Designing a minibinder against the hydrogenase maturation factor HypA

The edge of a β-strand poses a double chemical problem. Its backbone amides and carbonyls need hydrogen-bond partners, while its side chains need neighbors of suitable shape and charge. The site here, on HypA from Cellvibrionales, set such a strand beside a helix and mixed hydrophobic, polar and charged groups. All structures and binding outcomes were computed predictions, and none was measured.

Target sequence: MHEFSICQSVLEQVEQMTRRQHARRVTRIVLSVGPLSGVVDVLLQRAFDALRLGSVAETAVLDIHTSAVIVACPSCKKESRVPTNRLVCPHCQQWQTTLVSGDELVLLRIVFAPNTLSDNGHSVENEHV

Starting 63-residue binder: QPAPDEDYLAVEIDEVLRGDRWVAAEVEVYRNGSGRSRYAAYVDENNRLVFVDDPSAFELLRQ

Structure prediction before any mutation:
């Protein structure tokens, strides 16, 4: 449900870029998902498997990477990678830390088919800059 | 899939989803072994990627 709406939004971004590049088919979409984002990787993959049908990404691989949870310590000013269940500075044990990363979802990369069969004059008339 | 082959077309975006909104700053395009092109971009209020044609305007936005 939540992952379904997210995946719809991802595919909207992917489709926009596909048109801009005058491409026909997406082969890979690379996402980074923070452990604190509330996004479940398996559910996101399942949503993608349903939503890709009939889209530019129908045959694409969805590649989901997990980002690190990084906090900034106001006491020692260091940034540290921490476990998801312990957002505490490992150097000075300050618990009032600021989250630097780990709660976001990032669309990192879209890879398009290299179909250089030239498609017999490849998209000769599709001018959507 | 492997590292970008120069025969591939790939886009590196770094669009971050915050709530229901996307945020971006720069887009890099790899085209068919012909090299890389970089574009400044932002995401408007309708979640559409908008490219900045004027580099000096982009510098102002980054202040």
């Amino acid at each position: 449900m939540h992952e379904f709406s997210i995946c719809q939004s991802v595919l909207e971004q992917v489709e926009q870029m596909t048109r801009r590049q005058h491409a026909r088919r997406v082969t890979r979409i690379v996402l980074s998902v923070g452990p604190l984002s509330g996004v479940v990787d398996v559910l996101l993959q399942r949503a993608f498997d349903a939503l890709r049908l009939g889209s530019v990404a129908e045959t694409a691989v969805l590649d989901i990477h997990t980002s690190a949870v990084i906090v900034a310590c106001p006491s020692c000013k260091k940034e540290s990678r921490v476990p998801t269940n312990r957002l505490v500075c490992p150097h000075c044990q300050q618990w009032q830390t600021t989250l630097v990363s780990g709660d976001e979802l990032v669309l990192l990369r879209i890879v398009f088919a290299p179909n250089t069969l030239s498609d017999n004059g490849h998209s000769v008339e599709n001018e959507h800059v | 899939q492997p590292a970008p082959d120069e025969d591939y077309l790939a886009v590196e975006i770094d669009e971050v989803l915050r709530g229901d909104r996307w945020v971006a700053a720069e887009v890099e395009v790899y085209r068919n072994g012909s090299g890389r092109s970089r574009y400044a971009a932002y995401v408007d209020e309708n979640n559409r990627l908008v490219f900045v044609d004027d580099p000096s305007a982009f510098e102002l936005l980054r202040q």

In the starting model, the binder's first two strands paired with the target backbone between Leu105 and Phe112, while its later strands lay against the target helix. Each round mutated the best binder so far, called the working design.

1. E12R was likely detrimental to binding. Glu12, on the binder's first strand, had formed a salt bridge with target Arg109, and the mutant could not be placed reliably. Exchanging attraction for repulsion between two arginines was the probable cause.

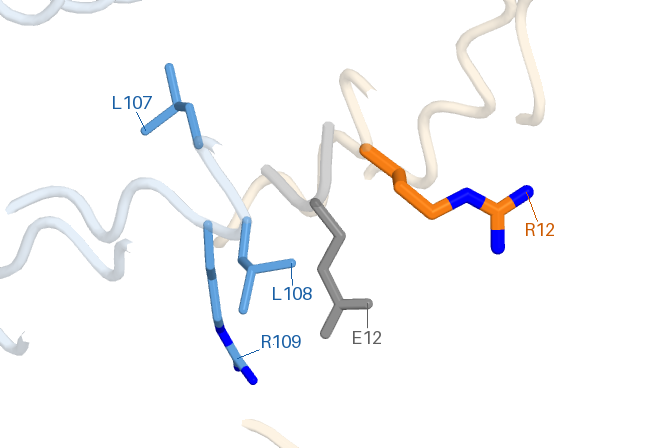
E12R, laid onto the earlier pose, near target Leu107, Leu108 and Arg109, with the old side chain gray, the new one orange and target residues blue. Each close-up shows one of several predicted models, with close polar atoms joined by dashes; the description keeps to bonds found in a majority of the models.

2. Carrying I13F, D14V, L17W and V29E, the binder had a weaker predicted interaction and no dependable pose. Its Ile13 had rested against target Leu107 and Ile110, and its Leu17 against target Ile6 and Leu105. Aromatic rings may have crowded these aliphatic contacts, although losing a charge at 14 or gaining one at 29 could also have mattered.

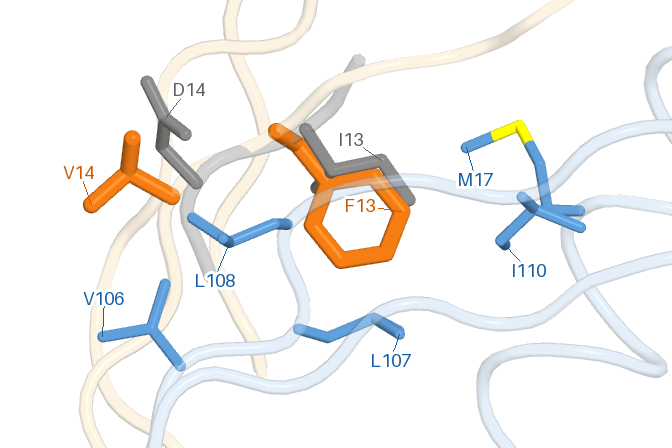
I13F and D14V near target Val106, Leu107, Leu108 and Ile110.

3. In terms of predicted binding, L17A with R48Q and L49E was a step backward. Alanine shortened a hydrophobic contact on the binder's second strand, while the other mutations altered residues that had met target Gln16. With the pose uncertain, their effects could not be separated.

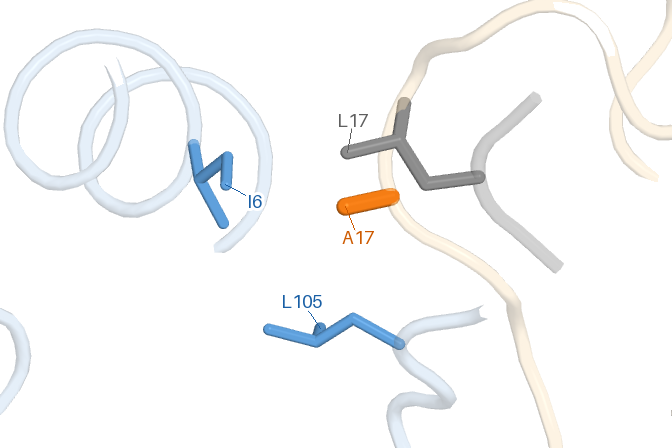
L17A beside target Ile6 and Leu105.

4. N47L was a predicted setback, leaving the binder's placement unresolved. Asn47, on its sixth strand, had made a backbone hydrogen bond with target Gln13. Leucine retains the same backbone groups, so that contact did not readily explain the loss.

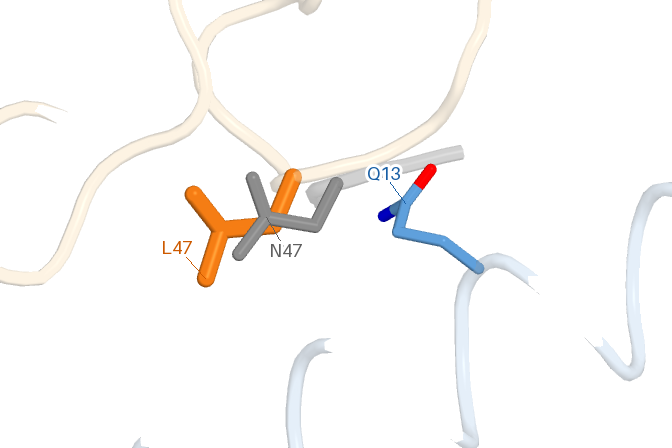
N47L beside target Gln13.

5. For binding, Y8V, A10W, V29L and R31T were together predicted to be harmful. Binder Tyr8 and Ala10 had touched target Val111, while binder Val29 and Arg31 had met target Gln21, the arginine through a hydrogen bond. No trustworthy complex emerged to show which change mattered.

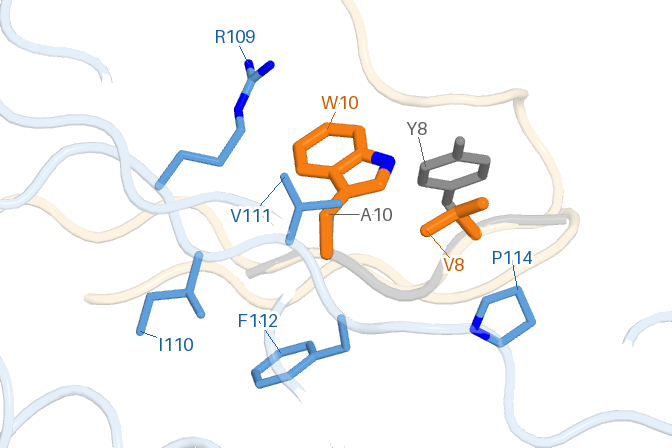
A10W and Y8V near target Arg109, Val111, Phe112 and Pro114.

6. With R18V, predicted affinity diminished and the pose became doubtful. Arg18, on the binder's second strand, had formed a salt bridge with target Asp103. A short, uncharged valine presumably had nothing to offer this acidic loop.

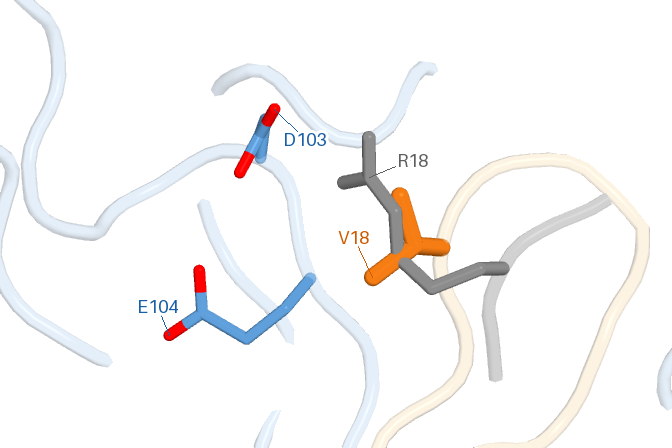
R18V beside target Asp103 and Glu104.

7. L9E, I13V and E15Y together were likely unfavorable for binding. They put a charge where binder Leu9 had contacted target Phe112, trimmed the side chain facing target Leu107 and Ile110, and set a ring near target Gln13. Lost hydrophobic contact was plausible, but the model was too uncertain to confirm it.

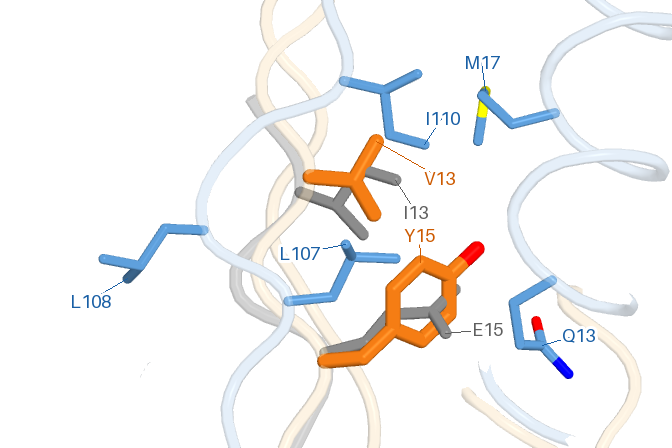
I13V and E15Y near target Gln13, Leu107 and Ile110.

8. With E12K, R18K, W22Y and R48E, the modeled interaction was weaker and no clear pose remained. Lysine at 12 repeated the charge reversal opposite target Arg109. Tyrosine may also have been a poor substitute for binder Trp22, which had hydrogen-bonded to target Ser9 and bridged target Val10, Gln13, Leu105 and Leu107.

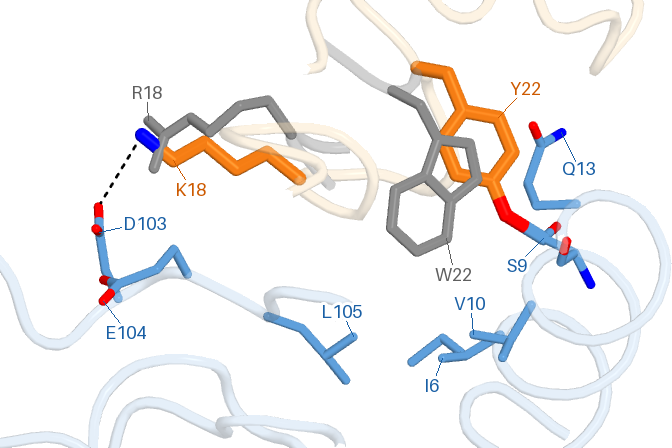
W22Y and R18K near target Ser9, Val10, Gln13, Asp103 and Leu105.

9. In predicted binding, I13L with E15L and V52I was an improvement, and all three entered the working design. Binder Leu13 preserved the isoleucine's contacts, and Ile52 had no lasting contact with the target. Binder Leu15 still touched target Gln13 but now also lay against target Leu107, suggesting that a hydrocarbon suited this spot better than a carboxylate. None was tested alone.

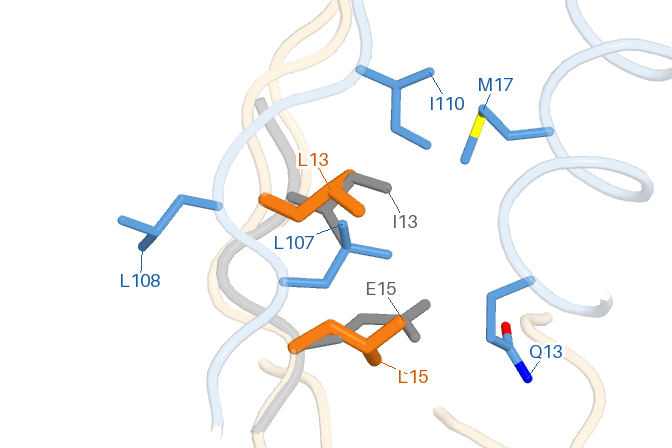
I13L and E15L near target Gln13, Leu107 and Ile110.

10. D14E amounted to a neutral change in predicted binding and was not kept. Either acid in this binder loop only grazed target Val106 and Leu107, so an extra methylene probably mattered little. A hydrogen bond from binder Arg31 to target Gln21 appeared without evident benefit.

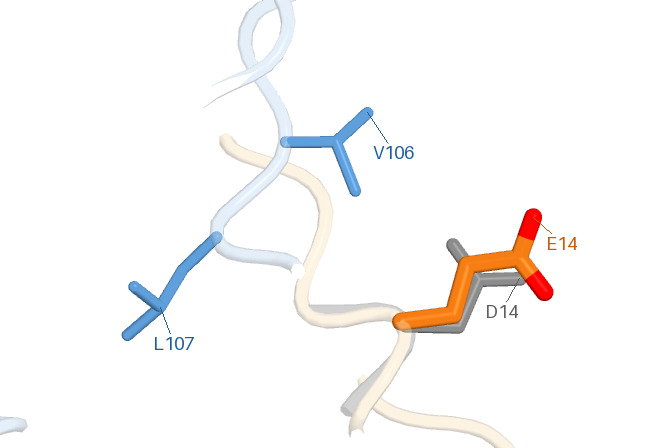
D14E beside target Val106 and Leu107.

11. V11A, L13V, N47D and R48T were jointly predicted to harm binding. Binder Val11 had nestled among target Met17, Gln21 and Phe112, and binder Leu13 against target Leu107 and Ile110. Shrinking both may have hollowed out the interface, though the unsettled pose left the changes at 47 and 48 under suspicion too.

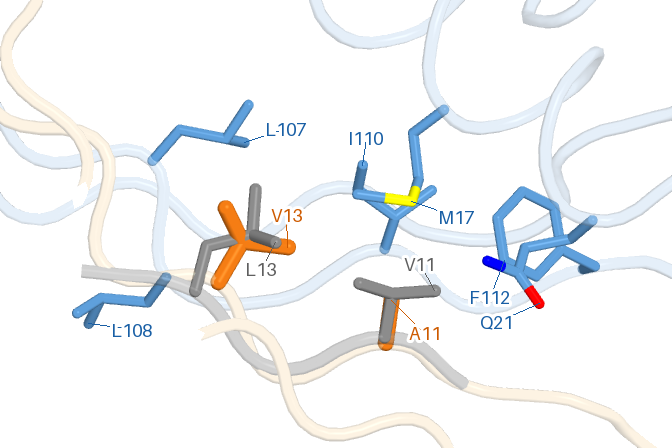
V11A and L13V near target Met17, Gln21, Leu107, Ile110 and Phe112.

12. V29W lowered the expected affinity, and no convincing complex was found. Val29, on the binder's fourth strand, had sat against target Gln21, where an indole was probably too large.

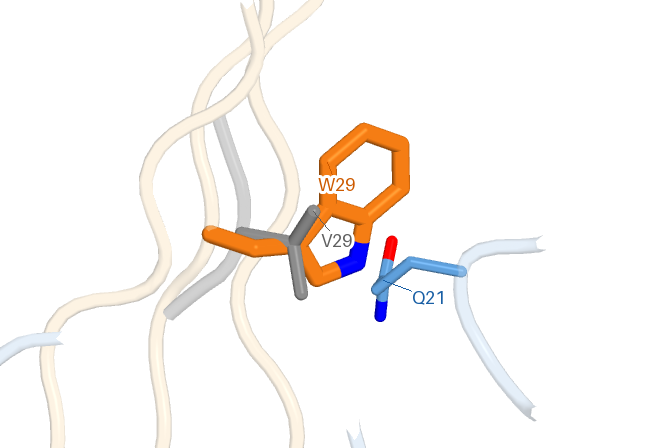
V29W beside target Gln21.

13. A10M, V27Y and N46D together were likely beneficial for binding and were carried forward. Binder Met10 kept alanine's contact with target Val111 and also reached target Arg109. Binder Tyr27 settled against target Met17, which valine had only brushed, while Asp46 made no steady target contact. The larger side chains may have filled gaps, with methionine sulfur being a good partner for an aromatic ring.

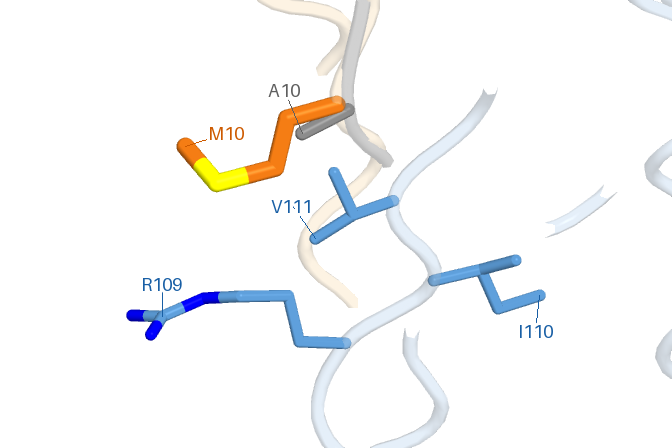
A10M beside target Arg109, Ile110 and Val111.

14. Carrying D14E, V23S, L49M and A57E, the binder formed a stronger predicted interaction and became the working design. Its Met49 retained the backbone hydrogen bond with target Gln16 and spread across target Gln13, Gln16 and Met17. Binder Leu13, Arg18 and Val43 gained contacts with target Arg109, Val100 and Gln13, respectively. Since D14E had been neutral alone and positions 23 and 57 lacked steady target contacts, the flexible methionine was a plausible but unproven contributor.

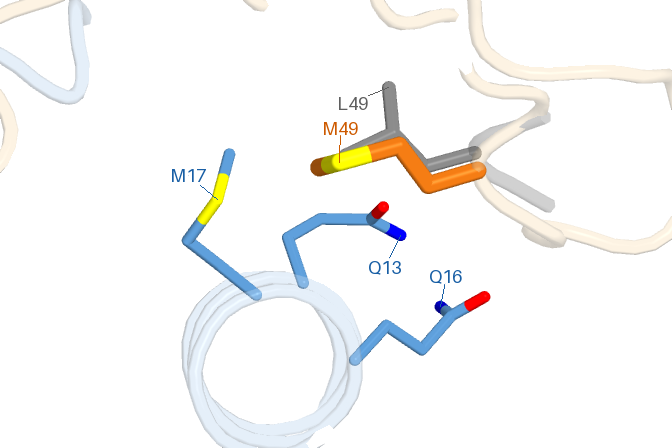
L49M beside target Gln13, Gln16 and Met17.

15. In terms of predicted binding, Y27R was a large step backward, with no reliable pose. Binder Tyr27 had covered target Met17. Arginine probably forfeited that contact while bringing positive charge near target Arg20.

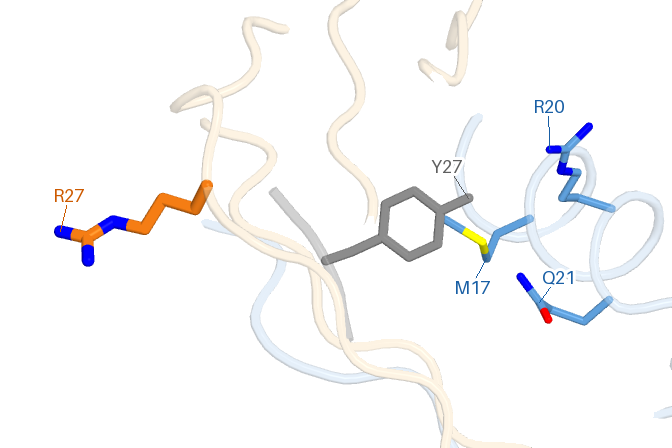
Y27R, laid onto the earlier pose, near target Met17, Arg20 and Gln21.

16. A41V was a predicted improvement and was retained. Neither side chain, on the binder's fifth strand, touched the target consistently, and contacts were actually lost between binder Leu9 and target Gln21 and between binder Leu13 and target Arg109. The contacts did not explain the gain, though valine's preference for β-strands may have steadied the fold.

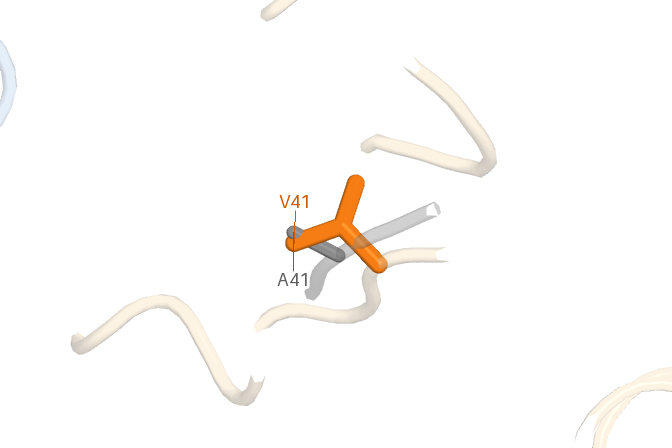
A41V, with no target residue close enough to be drawn.

17. M10W was predicted to be inconsequential for binding, and methionine stayed. Both side chains lay against target Arg109 and Val111, although the mutant lost the contact between binder Val11 and target Phe112. The position apparently tolerated extra bulk without rewarding it.

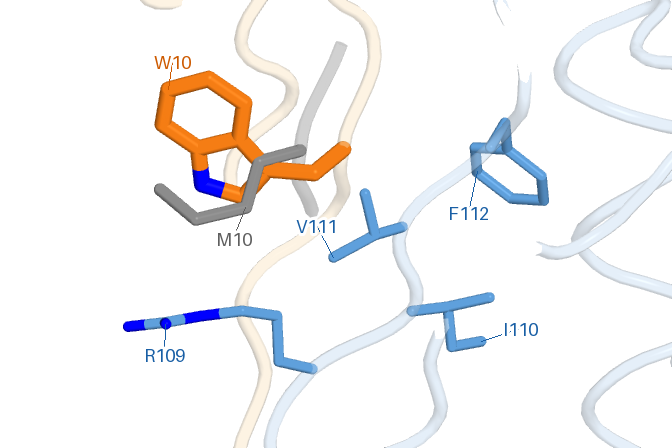
M10W near target Arg109, Val111 and Phe112.

18. With D7E, E12S, Y27R and F51L, predicted affinity fell sharply. Binder Glu7 lost contact with target Pro114, Ser12 offered target Arg109 a hydrogen bond in place of a salt bridge, and Arg27 let go of target Met17. Binder Leu51 still met target Met17 and Arg20 and added a backbone hydrogen bond with the latter. Y27R, very damaging on its own, probably accounted for much of the loss.

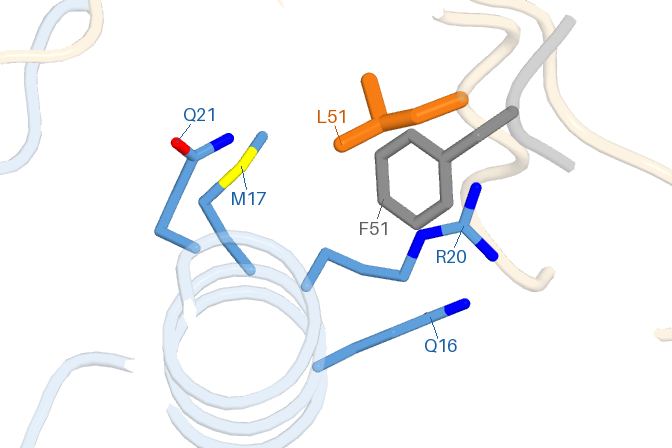
F51L near target Gln16, Met17, Arg20 and Gln21.

The best design was that of round 16. It carried A10M, I13L, D14E, E15L, V23S, V27Y, A41V, N46D, L49M, V52I and A57E, had a confidently modeled interface, and was predicted to bind far better than the starting binder.

Final sequence: QPAPDEDYLMVELELVLRGDRWSAAEYEVYRNGSGRSRYAVYVDEDNRMVFIDDPSEFELLRQ

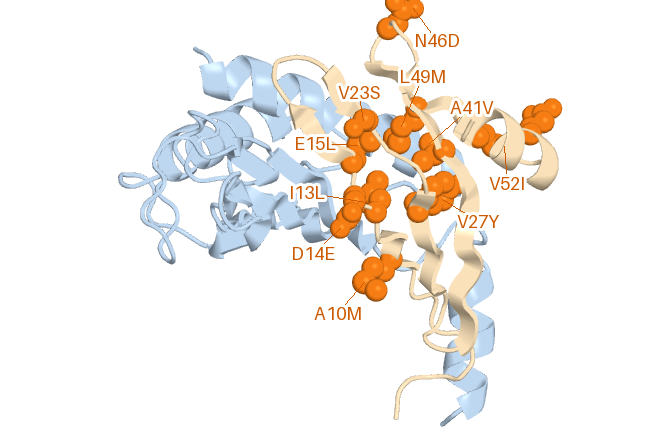
The whole final complex, with the target pale blue, the binder pale orange and side chains that differ from the start as orange spheres.

Along the target strand, the predictions favored backbone pairing through binder positions 9, 11, 13, 15 and 17, with aliphatic side chains: valine at 11 and leucine at the others. Methionine or tryptophan served at 10. Complementary charges flanked this hydrophobic stretch, with binder Glu12 facing target Arg109 and binder Arg18 facing target Asp103 and Glu104.

Against the target helix, the favored binder had Trp22 near target Ser9 and Val10, and Tyr27, Met49 and Phe51 around target Met17. It also kept a small Val29 beside target Gln21 and Asn47 beside target Gln13, and paired its Asp53 with target Arg20. Valine was preferred to alanine at 41, away from the interface.

Single mutations argued most directly against arginine at binder positions 12 or 27, valine at 18, tryptophan at 29 and leucine at 47. The predictions also disfavored shrinking the side chains at 11, 13 and 17, although that evidence came only from combined mutations.